Designing a minibinder against a Rhodococcus STAS domain protein

The target is a STAS domain-containing protein from an unclassified Rhodococcus, and the sequence used here may be just one domain of it. The site spans helices and neighboring loops, with a mix of hydrophobic, polar and charged side chains.

Target sequence: MTSHTPSTDQLPISFTIDAPVTGSPTLTVHGDVDLVTAFEFETALRHRLAVSALVLDLGGVEFFSSAGVTAIENALAESPHAIDSVIAPSMRVRRTLGVLELDRLVPITVGE

The starting binder is a helical miniprotein of 93 residues: RRFEISDARIRRIARAFEELGVELDDPDDDARLMADIFGLPRREAYELQAELAREMIEELRDPRARSREERRRIILRYVYRMRELARELLRRA

Co-folded model of the target and the binder:
């Protein structure tokens, strides 16, 4: 009886990791990435990027701010591995990412 | 350190707001997008962020804000106000 379900009801932020047979693991983020939660987000990125490249999945994020962009920039600057792509199916999130020019740093996709 | 928003990033955010302000047609949606970009926590600061963004949008719609330069000055003032509020919220005086 093992059910590991990330809870998006919990207030701050949570993460799941899925390692496919081939390619980079996917780190999925759940919750808001704001000025308060960005520290946890950056920490999770640094930990994973110390081990391997990753795909960053923002499909569980409805609110992604400039603090999240800064967290990604900081993590990439100090880590030996890259983010292969950012999956952002939400138009709201993609609009924010585009306004803040994250697409100059990493590819952004819708998924699929 | 973990919360520092540099002047260079402030200018990037202000330019983004300037571009959005030219094309915005719904002040409440515009205020929400500007709050999204700046990123104060929705639970603690949403009303304050929205109020500041709405004030900015109303100033941008004033016929006296005709020039690009004047609109940029208005936007910069409000983005700096948002940064100061964020500093206060996260440091809590």
């Amino acid at each position: 009886m093992t059910s590991h379900t990330p809870s998006t009801d919990q207030l701050p932020i949570s993460f799941t990791i899925d390692a496919p047979v081939t390619g980079s693991p996917t780190l999925t983020v759940h919750g808001d990435v704001d000025l308060v939660t960005a520290f946890e987000f950056e920490t999770a990125l640094r930990h994973r990027l110390a081990v391997s490249a990753l795909v960053l999945d923002l499909g569980g994020v409805e609110f992604f701010s400039s603090a999240g962009v800064t967290a990604i920039e900081n993590a990439l600057a100090e880590s030996p591995h890259a983010i292969d792509s950012v999956i952002a199916p939400s138009m709201r999130v993609r609009r924010t990412l585009g306004v803040l020019e994250l697409d100059r740093l990493v590819p952004i996709t819708v998924g699929e | 350190r973990r919360f520092e928003i540099s002047d260079a990033r402030i200018r990037r955010i202000a330019r983004a707001f300037e571009e959005l302000g030219v094309e915005l047609d719904d002040p409440d949606d515009d205020a929400r997008l500007m709050a999204d970009i700046f990123g104060l926590p929705r639970r603690e600061a949403y009303e304050l962020q929205a109020e500041l963004a709405r004030e900015m949008i109303e100033e941008l719609r004033d016929p006296r804000a005709r020039s690009r330069e004047e609109r940029r000055r208005i936007i910069l003032r409000y983005v700096y106000r948002m940064r100061e509020l964020a500093r206060e919220l996260l440091r809590r005086a």

All structures here are computed, and so is every verdict on whether binding rises, falls or holds; none is measured. Each mutant is made from the best design so far and compared with it, and substitutions always refer to the binder.

Q: R9, in the binder's first helix, hydrogen-bonds to target T70. What does R9M do?

A: Computed binding goes up, and the substitution is kept. M9 lies against target S66 and V69, while binder F3 gains contacts with target A38, F39 and A67. This uncharged patch probably suits a flexible hydrophobic side chain better than a charged one.

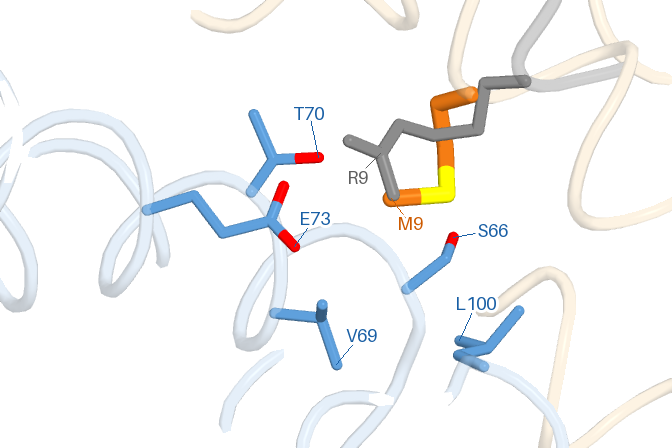
R9M with target S66, V69, T70, E73 and L100; in the close-ups, the old side chain is gray, the new one orange and target residues blue. The close-ups each come from a single predicted structure, whose polar contacts are dashed; the text follows the consensus of the predictions, so the two can differ.

Q: Binder P41, in the loop after the second helix, grazes target D34 and V36. How does P41L fare?

A: Computed binding goes down sharply, so proline stays. The mutant cannot be placed on the target with confidence. Proline restricts the backbone, and its role may be to shape this loop, which its light contacts would not reveal.

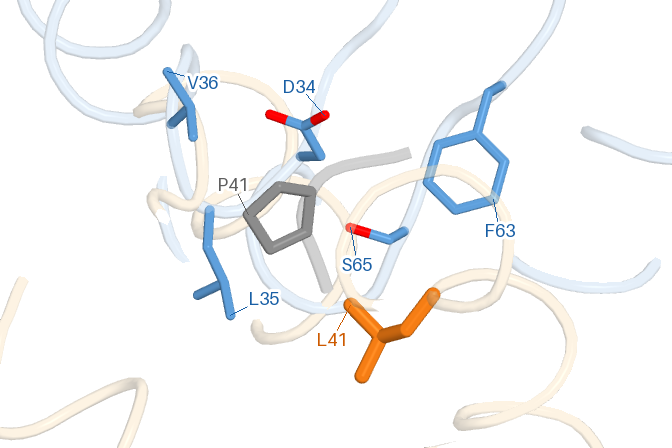
P41L laid onto the earlier design's pose, with target D34, L35, V36, F63 and S65.

Q: Binder L20 has no stable contact with the target. I37, in the second helix, hydrogen-bonds through its backbone to target S66 and rests on target V99 and L100. What follows from L20Y+I37T?

A: There is a large drop in computed binding, and the pair is discarded. No reliable pose emerges. A smaller, polar threonine may fit poorly against the target's hydrophobic residues, but the bulky tyrosine could also be responsible.

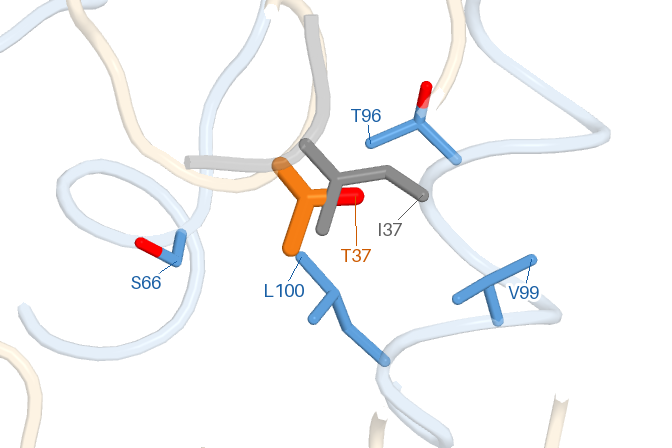
I37T with target S66, T96, V99 and L100.

Q: Binder G39, in the same loop as P41, makes a backbone-to-backbone hydrogen bond with target L35. What happens with G39Y?

A: Computed binding goes far down, and glycine is retained. The mutant's position on the target is uncertain. Glycine permits close backbone approach and unusual turns, and a tyrosine could obstruct either.

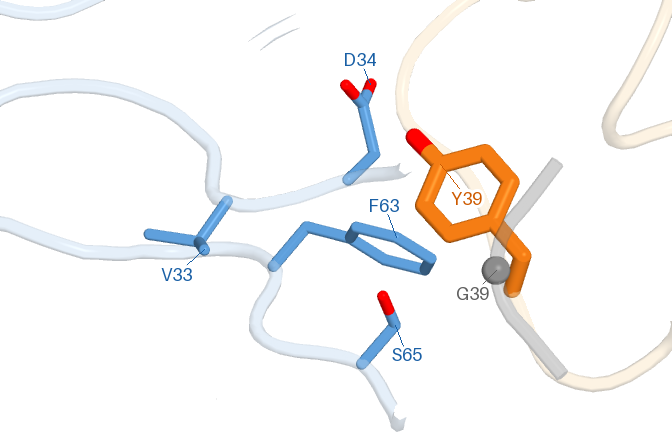
G39Y laid onto the earlier design's pose, with target V33, D34, F63 and S65.

Q: Binder I10 and E19, in the first helix, and R32, in the second, all lack lasting target contacts. What does I10V+E19R+R32E bring?

A: Computed binding goes up, and all three are carried forward. R19 hydrogen-bonds to the backbone of target V99, while V10 and E32 find no consistent partner. The charge reversals may suit the nearby target charges, E101 for R19 and R92 for E32, though no single substitution can be credited.

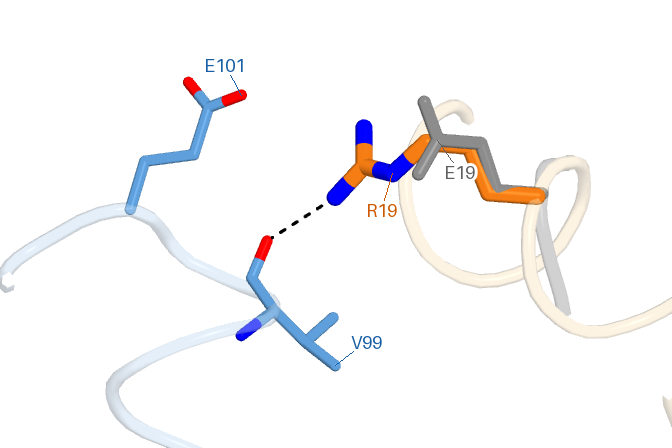
E19R with target V99 and E101.

Q: R15, in the binder's first helix, makes no regular contact with the target. What is the effect of R15A?

A: Computed binding holds level, and the best design so far keeps its arginine. Alanine makes no contact either, so this side chain seems to contribute little at this stage.

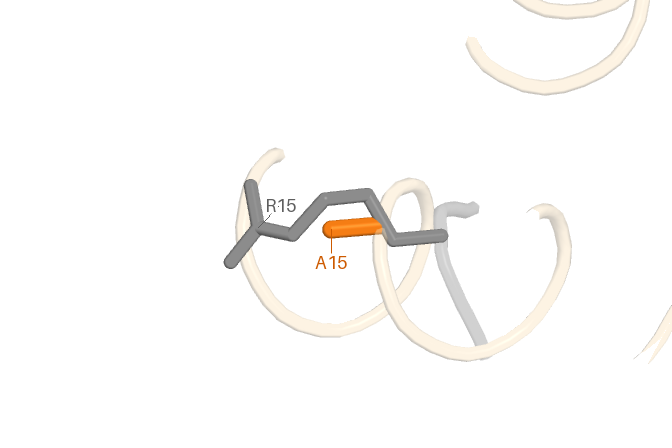
R15A, with no target residue near enough to be drawn.

Q: In the binder's N-terminal loop, R2 now has no stable partner, while F3 touches target L35, A38, F39, E42, A67, T70 and A71. G21, in the first helix, does not engage the target. How does R2V+F3M+G21A compare?

A: Computed binding goes up, making this the best design so far. V2 meets target L35, and M3 forms a backbone hydrogen bond with that residue while resting on target A38, A67, T70 and A71. Binder M9 gains target A67, and binder R12 trades its bond to the target L100 backbone for contacts with target V69 and T70. The N-terminus may be better seated, and A21, still without contacts, may steady its helix. These effects cannot be separated.

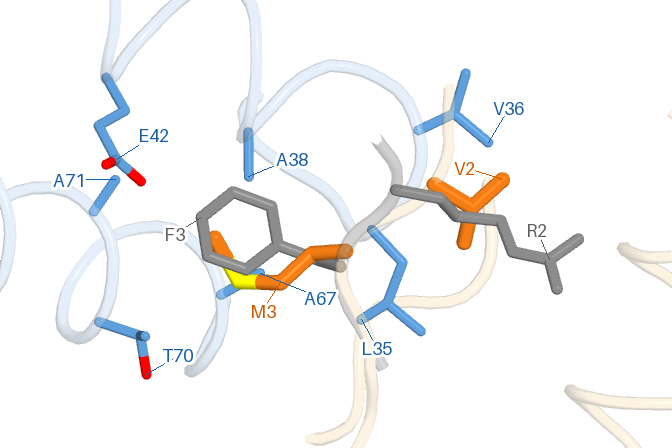
R2V+F3M with target L35, V36, A38, E42, A67, T70 and A71.

Q: Binder L33, in the second helix, leans on target R95. What does L33I do?

A: Computed binding is essentially unchanged, and leucine stays. I33 leans on target R92 instead. Both arginines offer a hydrocarbon stretch, so the two contacts are plausibly equivalent.

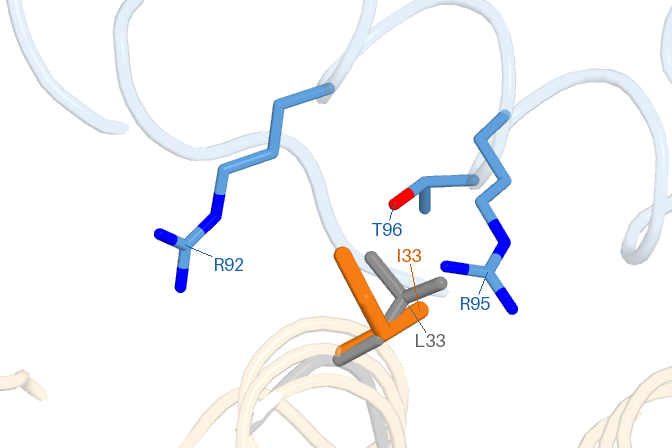
L33I with target R92, R95 and T96.

Q: Binder F38, ending the second helix, only brushes target L35, S65 and S66. The C-terminal A93 has no stable target contact. What comes of F38V+A93L?

A: The pair is adopted because computed binding goes up. V38 lightly touches target L35 and S66, and L93 grazes target V36. Several contacts disappear: binder M3 with target A71, binder I37 with target V99, and a salt bridge that binder E32 had formed with target R92. The contacts do not explain the gain.

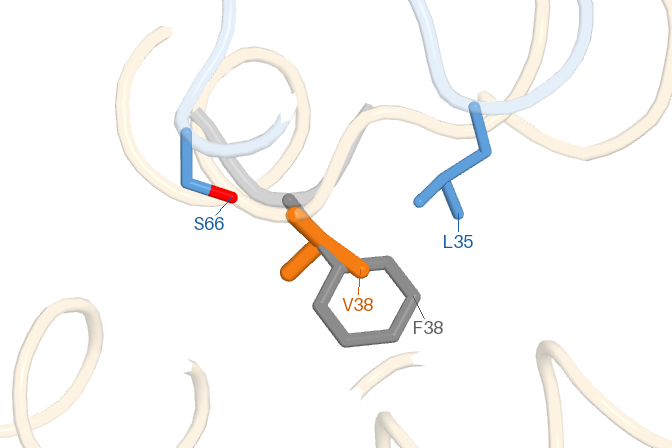
F38V with target L35 and S66.

Q: Binder L33 rests on target R95, and binder P41 now sits against target D34 and V36. What about L33M+P41V?

A: Computed binding goes down a long way, and neither is kept. M33 still touches target R95, but V41 retains only target V36. Binder M3 and M9 lose target A67, and M9 also loses target T70, although binder R12 regains its bond to the target L100 backbone. Given the P41L result, losing proline is the likelier cause, but methionine is not tested alone.

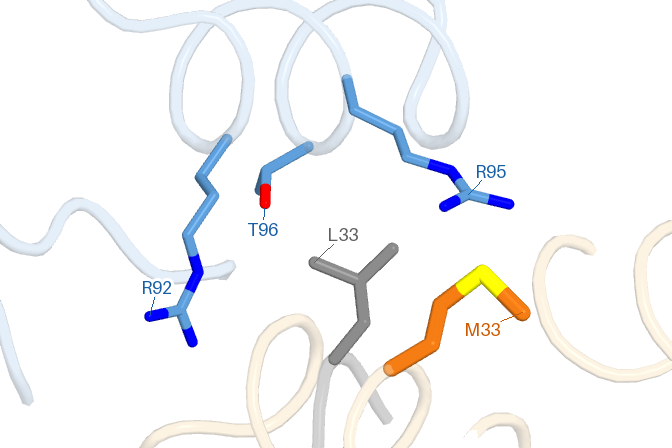
L33M with target R92, R95 and T96.

Q: With V38 and L93 in place, binder L33 still contacts target R95. How does L33I fare in this background?

A: Again computed binding stays about level, and leucine remains. I33 switches to target R92, which also regains its salt bridge with binder E32. An added salt bridge need not bring a predicted gain.

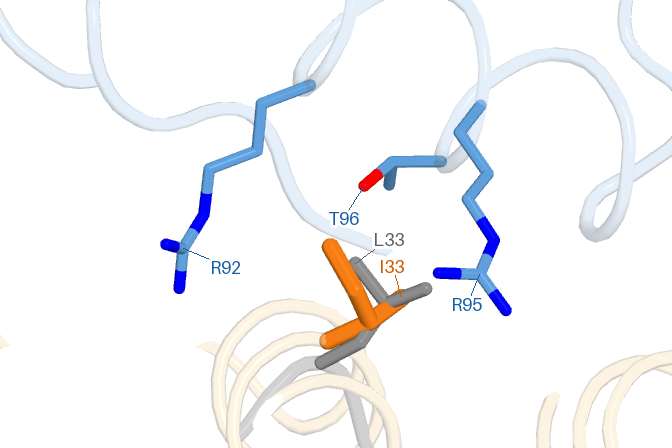
L33I with target R92, R95 and T96.

Q: L93, at the binder's C-terminus, just reaches target V36. What does L93D change?

A: Computed binding hardly moves, so L93 stays. D93 has no steady partner. Binder E32 pairs with target R92, while binder D29 loses a salt bridge with target R95. Leucine seems dispensable here, which hints that F38V mattered more in the earlier pair.

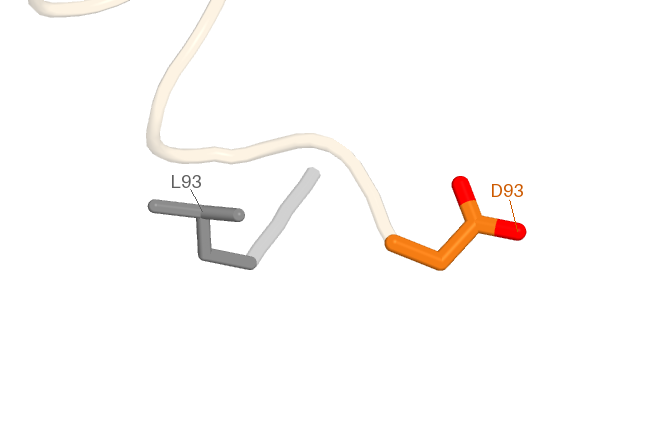
L93D, with the old binder laid onto the new pose and no target residue near enough to be drawn.

Q: Binder R12, in the first helix, lies against target V69 and L100, hydrogen-bonds to target T70 and forms a salt bridge with target E73. Binder L20 now touches target V99, and binder V38 skims target L35 and S66. What is the result of R12E+L20A+V38I?

A: Computed binding goes down steeply, and the set is dropped. E12 holds none of the arginine's contacts. A20 still reaches target V99, and I38 remains a light contact. Binder I37 regains target V99, while binder V2 loses target L35. Putting a negative charge near target E73 is the most plausible cause, though the other substitutions may contribute.

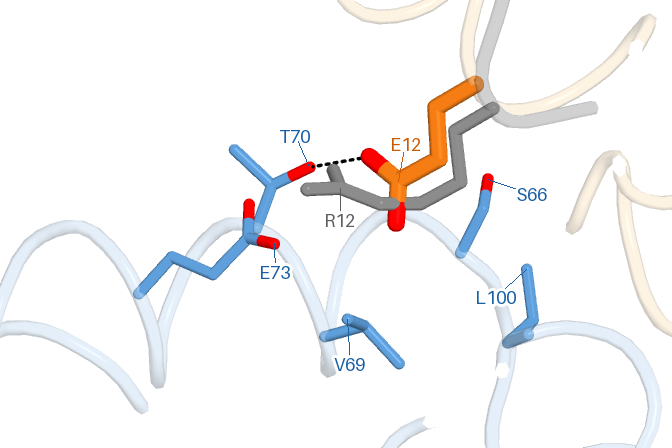
R12E with target S66, V69, T70, E73 and L100.

Q: Binder I13, in the first helix, sits against target S66. How does I13M do?

A: Computed binding is much the same, and isoleucine is retained. M13 touches target S66 only faintly. Binder R19 gains a hydrogen bond to the target G98 backbone, and binder P41 loses target D34. The position appears to tolerate another hydrophobic residue of similar size.

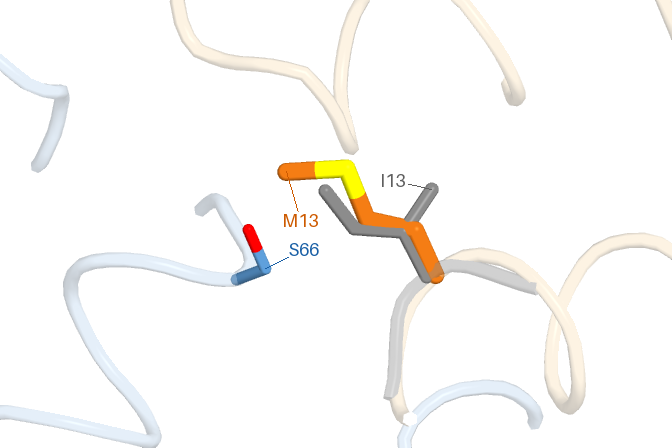
I13M with target S66.

Q: The backbone of binder I37 still hydrogen-bonds to target S66. What happens with I37M alone?

A: Computed binding goes down heavily, so isoleucine stays. The binder shifts, and M37 has no lasting target contact. Binder M9 loses target A67 and T70, and binder R12 loses target V69. Isoleucine's shape probably positions the backbone for these bonds. Threonine is similarly branched but smaller and polar, so the earlier mutant containing I37T is consistent with a need for both shape and hydrophobic bulk.

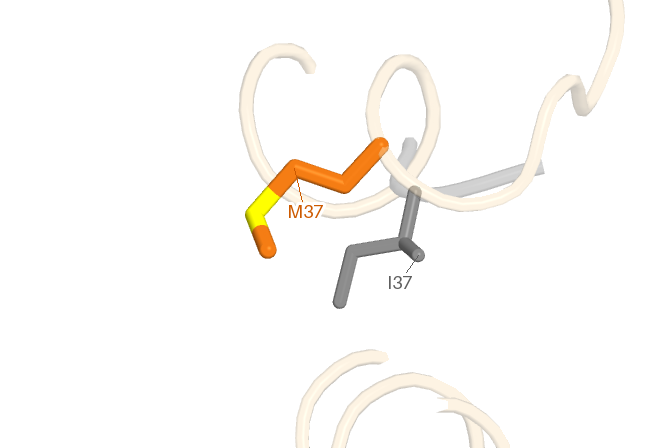
I37M, with the old binder laid onto the new pose and no target residue near enough to be drawn.

Q: Binder R43, in the loop before the third helix, has no stable target partner. What does R43G do?

A: Up goes computed binding, and the substitution is carried forward. G43 makes no contact either, and binder D29 loses its salt bridge with target R95. The contacts offer no explanation, though glycine may let the loop turn more easily.

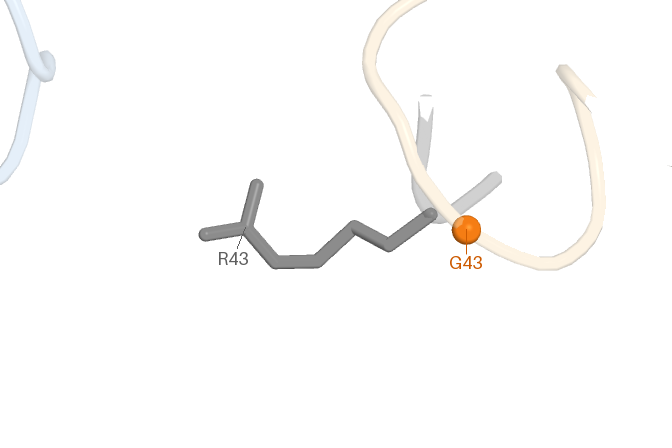
R43G, with no target residue near enough to be drawn.

Q: Binder I13 touches target S66, binder A16 in the same helix touches target V99, and binder L33 rests on target R95 and T96. What follows from I13F+A16P+L33N?

A: Computed binding goes down greatly, and all three are rejected. No dependable pose is found. Proline may break the first helix, phenylalanine may crowd the interface, and asparagine removes a hydrophobic side chain. Any of these could be responsible.

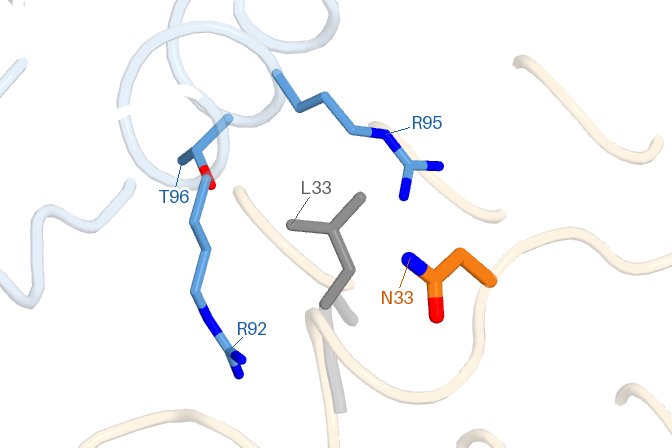
L33N laid onto the earlier design's pose, with target R92, R95 and T96.

The best design overall is the R43G mutant, which carries R2V+F3M+R9M+I10V+E19R+G21A+R32E+F38V+R43G+A93L. Its computed binding is far above that of the starting design, and its interface is predicted with confidence.

Final sequence: RVMEISDAMVRRIARAFERLAVELDDPDDDAELMADIVGLPRGEAYELQAELAREMIEELRDPRARSREERRRIILRYVYRMRELARELLRRL

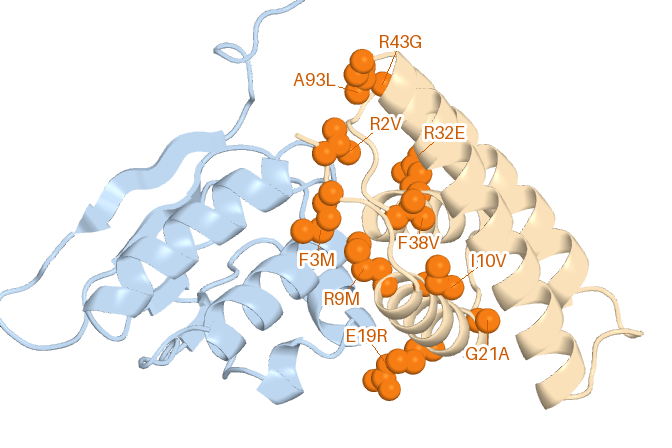
The whole final complex, with the target pale blue, the binder pale orange and side chains that differ from the start as orange spheres.

The predictions favor hydrophobic side chains over the target's uncharged surface: binder V2, I5 and L90 on target L35, binder M3 on target A38, F39, A67 and T70, and binder M9 on target A67 and T70. Binder A16, L20 and I37 cover target V99. Of these residues, M9 and I37 have support from single substitutions.

They also favor preserving the backbone hydrogen bonds from binder M3 and G39 to target L35 and from binder I37 to target S66, with isoleucine at 37, glycine at 39, proline at 41 and glycine at 43.

Charges are complementary in the final model. Binder R12 pairs with target E73, binder R15 and R19 with target E101, binder E32 and D36 with target R92, and binder R42 with target D32. Binder D36, R42 and Y46 also surround target F63. Not every pairing need matter, since R15 was replaceable when tested.

There is predicted latitude for methionine at binder position 13, isoleucine at 33 and aspartate at 93. The clearest things to avoid are methionine at 37, a bulky residue at 39 and replacing P41. An acidic residue at 12 and a proline within the first helix also look unfavorable, though both were tried only alongside other substitutions.